Biochemist: A lone cysteine sits in a helix of the site on our target, RimP, a ribosome maturation factor from Spirochaetales.

The target sequence is MVDSDIYRKDLEELLAGAGLSLVELNVSRHRGSVQVRAVVYAPGGTGIDECARAHRLIQPRLQVLLSEPDFHLEVASPGVDRWIRSDREYSIFEGRGVRILLREGGEWLTGRIVKADPSGLTIRNARGERTLEYASIAKARLDYAQEGA

The starting minibinder is DEEVIKVLEEIFESDFFKEPVEDSEVREKGLEFLKEKYEKGELSKPETFIKKNYEIKGKVTTDENGNRYLEVWAKKIINGLPEHFFTQRKLN

The predicted pose of the binder on its target:
Amino acid sequence: MVDSDIYRKDLEELLAGAGLSLVELNVSRHRGSVQVRAVVYAPGGTGIDECARAHRLIQPRLQVLLSEPDFHLEVASPGVDRWIRSDREYSIFEGRGVRILLREGGEWLTGRIVKADPSGLTIRNARGERTLEYASIAKARLDYAQEGA
Amino acid sequence: DEEVIKVLEEIFESDFFKEPVEDSEVREKGLEFLKEKYEKGELSKPETFIKKNYEIKGKVTTDENGNRYLEVWAKKIINGLPEHFFTQRKLN
Repeated sequence: MVDSDIYRKDLEELLAGAGLSLVELNVSRHRGSVQVRAVVYAPGGTGIDECARAHRLIQPRLQVLLSEPDFHLEVASPGVDRWIRSDREYSIFEGRGVRILLREGGEWLTGRIVKADPSGLTIRNARGERTLEYASIAKARLDYAQEGA
Repeated sequence: DEEVIKVLEEIFESDFFKEPVEDSEVREKGLEFLKEKYEKGELSKPETFIKKNYEIKGKVTTDENGNRYLEVWAKKIINGLPEHFFTQRKLN
């Protein structure tokens, strides 16, 4: 079995060359065909042109990687209120607003992502900056309301 | 033809067109719009459905080898911000 992370890494590198980040890649089989959904992001804005460009790049690469002649690809921008699904997404969304539920005490924390790297996540709000270990985060979602405050 | 109609229906099964649930009627009208335009032979140019917070566009193209493709673009506005979708399906 080929590890799905191999597909993701190849596509991430491909898209990075075009100024795009791969937020999510879902590969599933449905009724004898492979369904692929890619969520892509550009810091300057992810519109229809960016989605179409990503589709043009990903389609032929997946034809080689999957060795599957019958697959369907859709490309979308991230939802404005997306729940974060992996720690790597925080660096993709640097500059965006977030709402974070902490594991201890049930505390919600809001702010903008200032920096995200392997050592942790730094957010800023009106009370200042706070750096979190990823292990301390129960769940997090993008929160546009934190971008206008 | 029947294949294009089925492909349109498959495209609209995407989560992009299933959420949020309260907008399902508008998205269904977008699907019916594209079906009608195709049946009338009008999708050789992009045809655009605009209603409320949705913009949905479809086109059927033919490449130099005679292969046909259905392209669907969509934008929906959620909480004042756009979400975008694109797919291209080969019709042969």

How does it dock?

Structural biologist: Mainly through its fourth strand, which pairs with the target's backbone at Val75 and Ser77, beside the helix carrying Cys51. Every structure and binding effect here, however plausible, is computed rather than measured.

Biochemist: Say we put L81M and R89D into the binder. Gain, loss or no real change?

Structural biologist: A large predicted loss. Leu81 packs against the target's Val80 and Tyr144, and Arg89 hydrogen-bonds to its His72. The variant has no reliable docking position, and either mutation could be responsible.

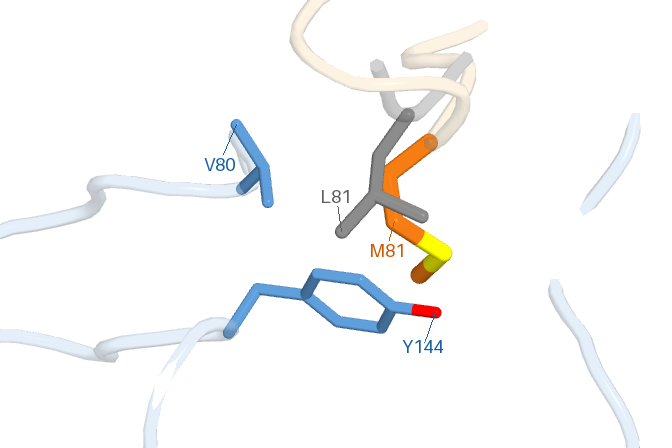
L81M near the target's Val80 and Tyr144, with the old side chain gray, the new one orange and target residues blue. Throughout, dashed lines are the polar contacts of just the one model drawn; some don't hold up in repeat predictions, and the text doesn't count them.

Biochemist: Does E2D compromise recognition of the target?

Structural biologist: No, predicted recognition is unaffected. Neither acid makes lasting target contact from the first helix, and we keep the starting design.

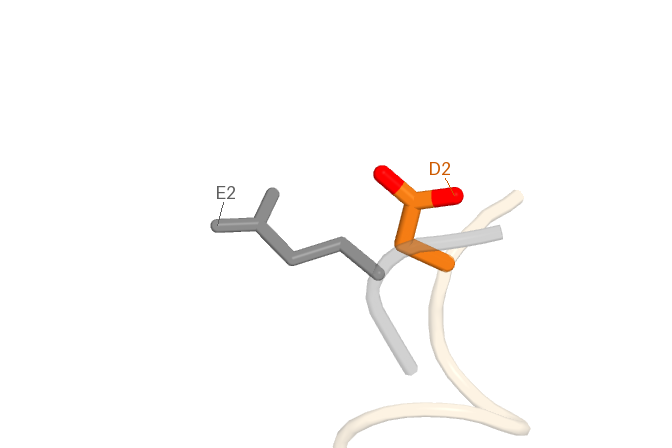
E2D, with no target residue close enough to draw.

Biochemist: Can a variant with E83Q and H84F out-bind the starting design?

Structural biologist: Yes, it is predicted to, and both carry forward. Glu83 lies near the target's Asp81, a like charge; neutral Gln83 removes that pairing and hydrogen-bonds to the target's Ser77 backbone. Phe84 gives up histidine's hydrogen bond to the target's Thr46 backbone but packs against Thr46, Gly47 and Ile48. Either change could help.

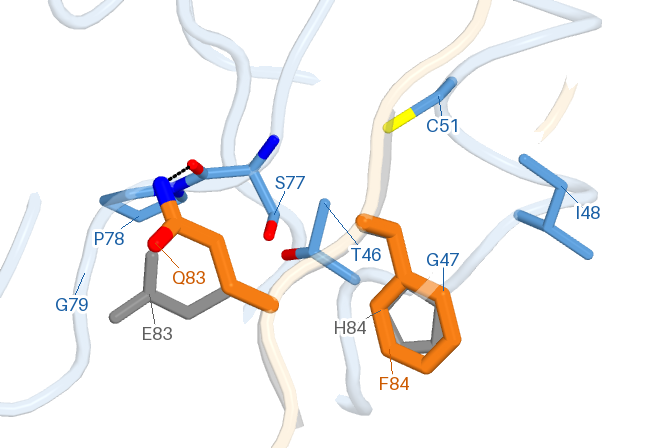
H84F and E83Q beside the target's Thr46, Ile48, Ser77 and Gly79.

Biochemist: With N79K and F85Y added, would you call it a stronger or weaker binder?

Structural biologist: Stronger, by prediction, so this becomes the best design so far. Loop residue Asn79 only grazes the target's Asp81, whereas Lys79 forms a salt bridge with it. Tyr85 preserves the ring's packing on the target's Glu74 and adds a hydrogen bond. Both suit these acidic partners, though I can't divide the credit.

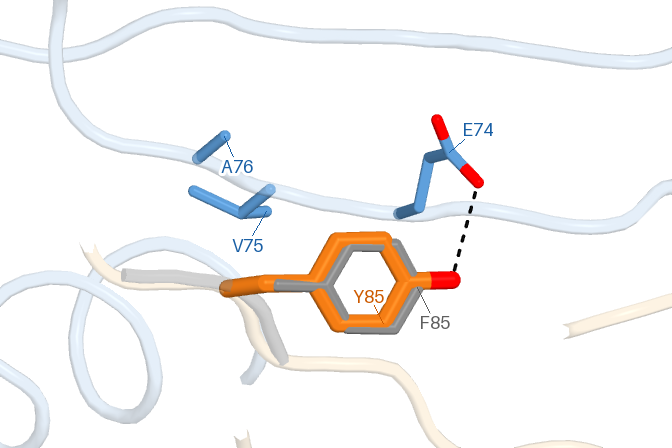
F85Y beside the target's Glu74, Val75 and Ala76.

Biochemist: Do E3Q and P46E together tend to improve or spoil binding?

Structural biologist: They are predicted to spoil it badly. Neither position, in the first helix or in a loop, holds onto the target before or after, so the contacts offer no explanation.

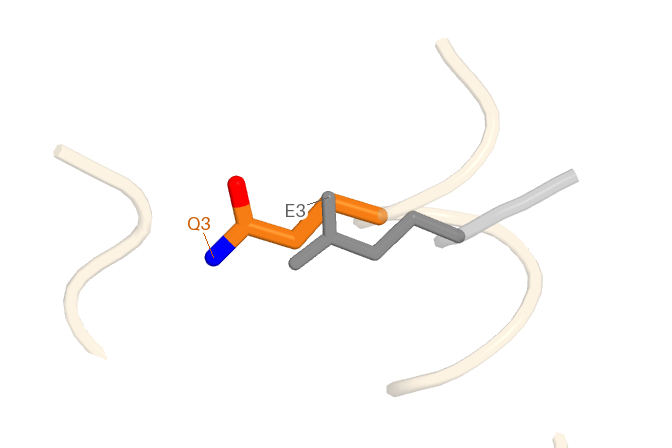
E3Q, with no target residue within drawing range.

Biochemist: Suppose the next step is E22D. Gain, loss or no real change?

Structural biologist: No real change is predicted. This loop position has no stable target partner with either acid, and Glu22 stays.

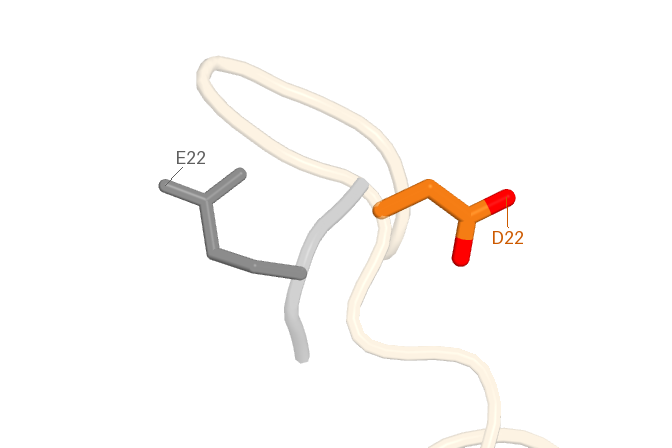
E22D, with the old binder laid onto the new pose and no target residue near enough to show.

Biochemist: Do F84H and T87N compromise recognition?

Structural biologist: Yes, predicted recognition suffers. The returning His84 keeps the backbone bonds to the target's Ser77 and touches Gly47, but loses packing on Thr46 and Ile48. Asn87 still lies against the target's Glu74 but lacks threonine's hydrogen bond to the Leu73 backbone. Both losses may matter.

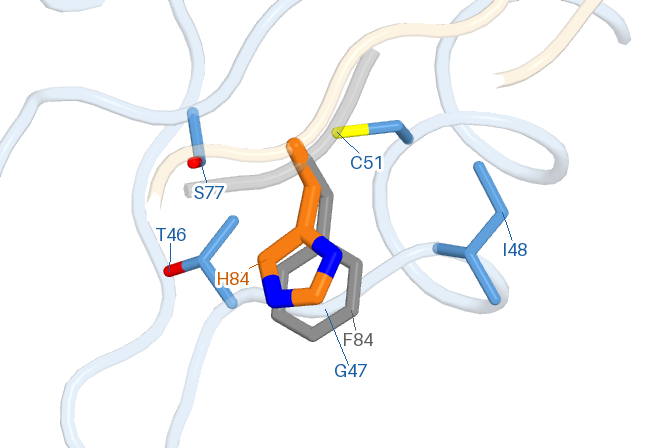
F84H beside the target's Thr46, Gly47, Ile48 and Ser77.

Biochemist: Can Y85V with Q88E out-bind the best design so far?

Structural biologist: No, it falls far short in the prediction. Val85 touches the target's Ala76 instead of packing and hydrogen-bonding with Glu74, and the binder's Phe16 now meets that glutamate. Residue 88 only brushes the target's His55 and Leu73 either way. I suspect the missing tyrosine, but the added charge could contribute.

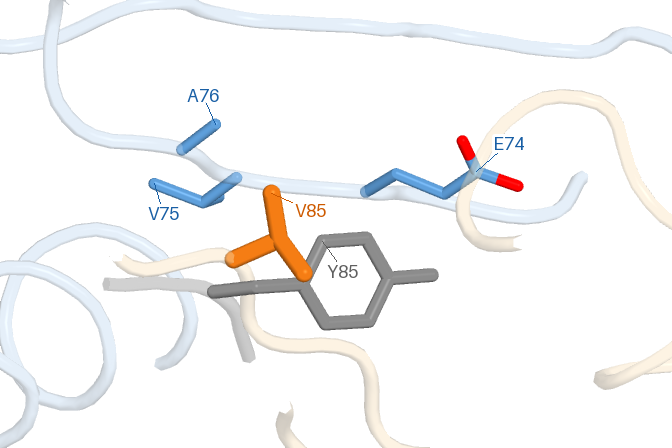
Y85V near the target's Glu74, Val75 and Ala76.

Biochemist: Would F86D with Q88A make a stronger or weaker binder?

Structural biologist: Much weaker, as modelled, with no dependable pose. Phe86 nestles against the target's Ile48, Cys51, Ala52 and His55, a largely nonpolar patch where a carboxylate would probably be costly to bury. Gln88 has little contact to lose, though its mutation isn't separated out.

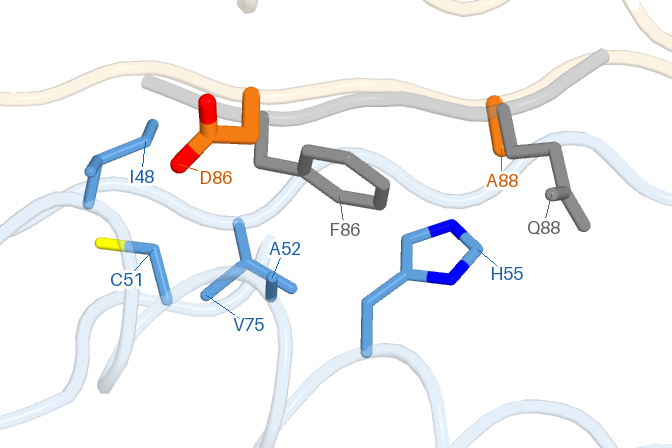
F86D and Q88A laid onto the earlier design's pose, near the target's Ile48, Cys51, Ala52 and His55.

Biochemist: Would A74V with F86A improve or spoil binding?

Structural biologist: They are expected to spoil it severely. Ala86 retains the backbone bond to the target's Val75 but none of the ring's packing. In the third strand, Val74 loses alanine's faint touch on the target's Ile48. The binder shifts: its Gln88 gains packing on the target's His55, while its Ser14, Lys79 and Gln83 lose polar contacts. The ring plausibly anchors the pose.

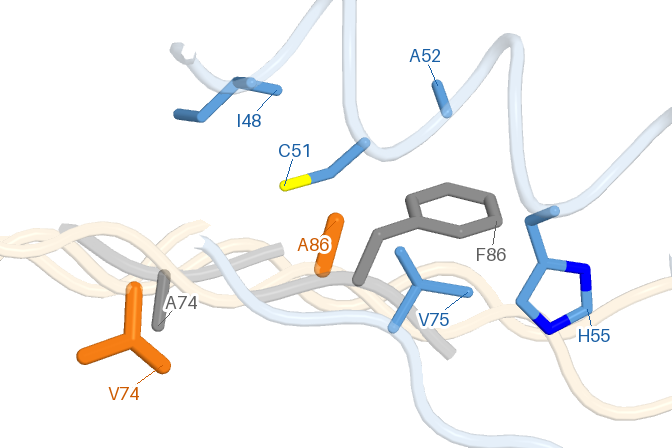
F86A and A74V near the target's Ile48, Cys51, His55 and Val75.

Biochemist: Say we make P46E alone. Gain, loss or no real change?

Structural biologist: No real change in predicted binding, and we keep Pro46. The loop position still makes no lasting contact. The earlier drop therefore seems to come from E3Q or the combination.

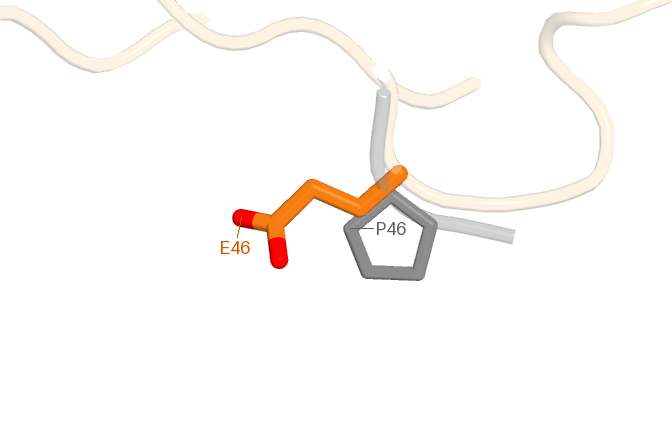
P46E, with no target residue close enough to appear.

Biochemist: Is recognition compromised by L81T with T87S?

Structural biologist: Yes, according to the prediction. The smaller Thr81 touches the target's Val80 but no longer Tyr144. Ser87 stays against the target's Glu74 yet loses the bond to the Leu73 backbone, despite having a hydroxyl. Threonine's methyl may help orient that group, but either mutation could explain the decline.

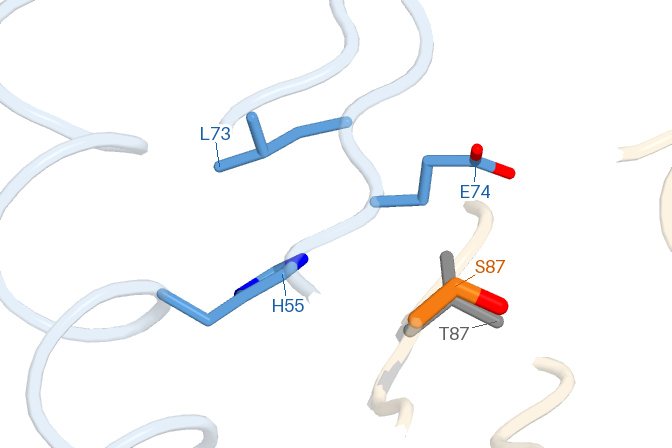
T87S near the target's His55, Leu73 and Glu74.

Biochemist: Can the R68K variant out-bind the best design so far?

Structural biologist: No, the prediction is a tie, so Arg68 remains. Neither basic side chain engages the target from this third-strand position.

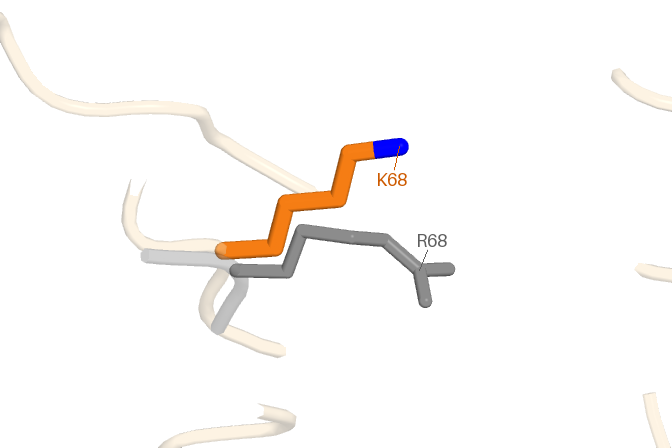
R68K, with no target residue in drawing distance.

Biochemist: If P20F were made, stronger or weaker?

Structural biologist: Stronger, as computed, and it carries forward. Neither residue 20 settles against the target, but Phe16, also in the second helix, now packs on the target's Arg37, Glu74 and Ala76, while the binder's Phe84 loses touch with Thr46. Replacing proline may let that helix sit differently, an indirect effect.

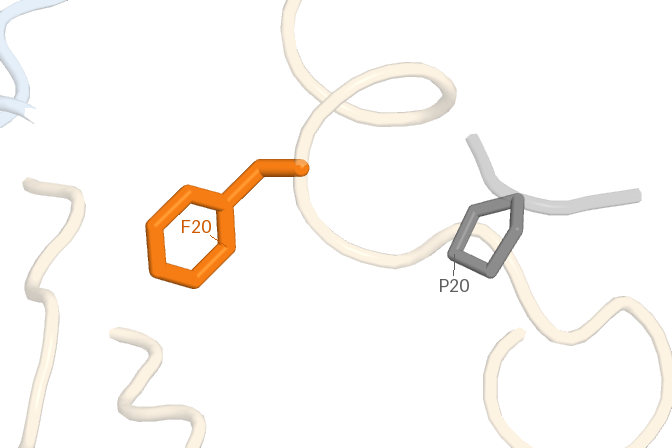
P20F, with the old binder laid onto the new pose and no target residue close enough to draw.

Biochemist: Do F84I and F86N tend to improve or spoil binding?

Structural biologist: They spoil predicted binding heavily. Ile84 keeps its packing on the target's Gly47 and Ile48 and adds Cys51. Asn86 keeps the backbone bond to the target's Val75 but loses all the helix packing. That again points to the missing ring at 86, although no variant changes it alone.

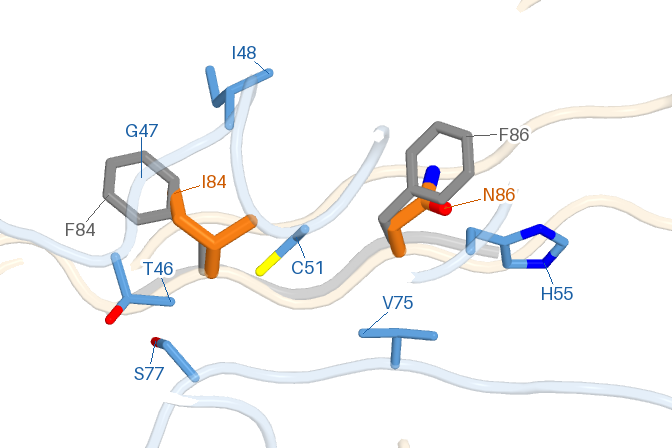
F84I and F86N beside the target's Ile48, Cys51, His55, Val75 and Ser77.

Biochemist: Which design comes out best overall?

Structural biologist: The one combining P20F, N79K, E83Q, H84F and F85Y, predicted to bind far better than the start, with a confidently modelled interface.

Its sequence is DEEVIKVLEEIFESDFFKEFVEDSEVREKGLEFLKEKYEKGELSKPETFIKKNYEIKGKVTTDENGNRYLEVWAKKIIKGLPQFYFTQRKLN

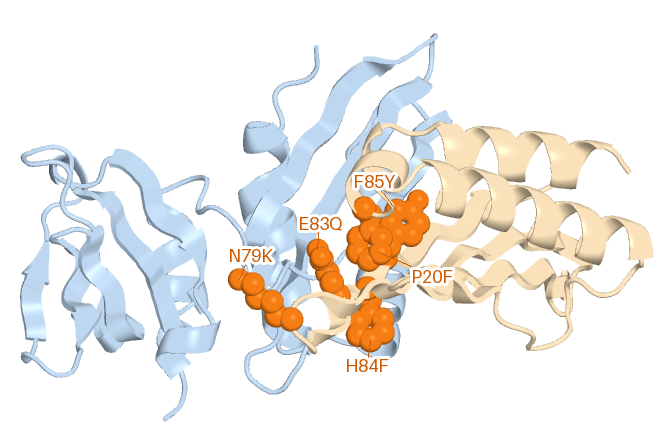
The whole final complex, target pale blue and binder pale orange, with side chains that differ from the start as orange spheres.

Biochemist: So what does this target want from a binder?

Structural biologist: The predictions favor a strand paired with the target's Val75 and Ser77, with Phe86 on the patch around Cys51, Phe84 and Trp73 against Ile48, and Leu81 reaching Val80 and Tyr144. They favor polar partners too: the binder's Tyr85 and Ser14 for Glu74, Thr87 for the Leu73 backbone, neutral Gln83 for the Ser77 backbone, and Arg89 for His72.

From the second helix, the binder's Phe16 adds packing and its Glu19 forms a salt bridge with the target's Arg37. Lys79 is less certain, as its salt bridge isn't seen in the final model.

Since the losses come from paired mutations, the cautions are inferences: avoid small or polar residues at binder position 86, shrinking 81 or 85, replacing Thr87, and an acid at 83 near the target's Asp81. Conservative swaps away from the interface mostly leave predicted binding unchanged.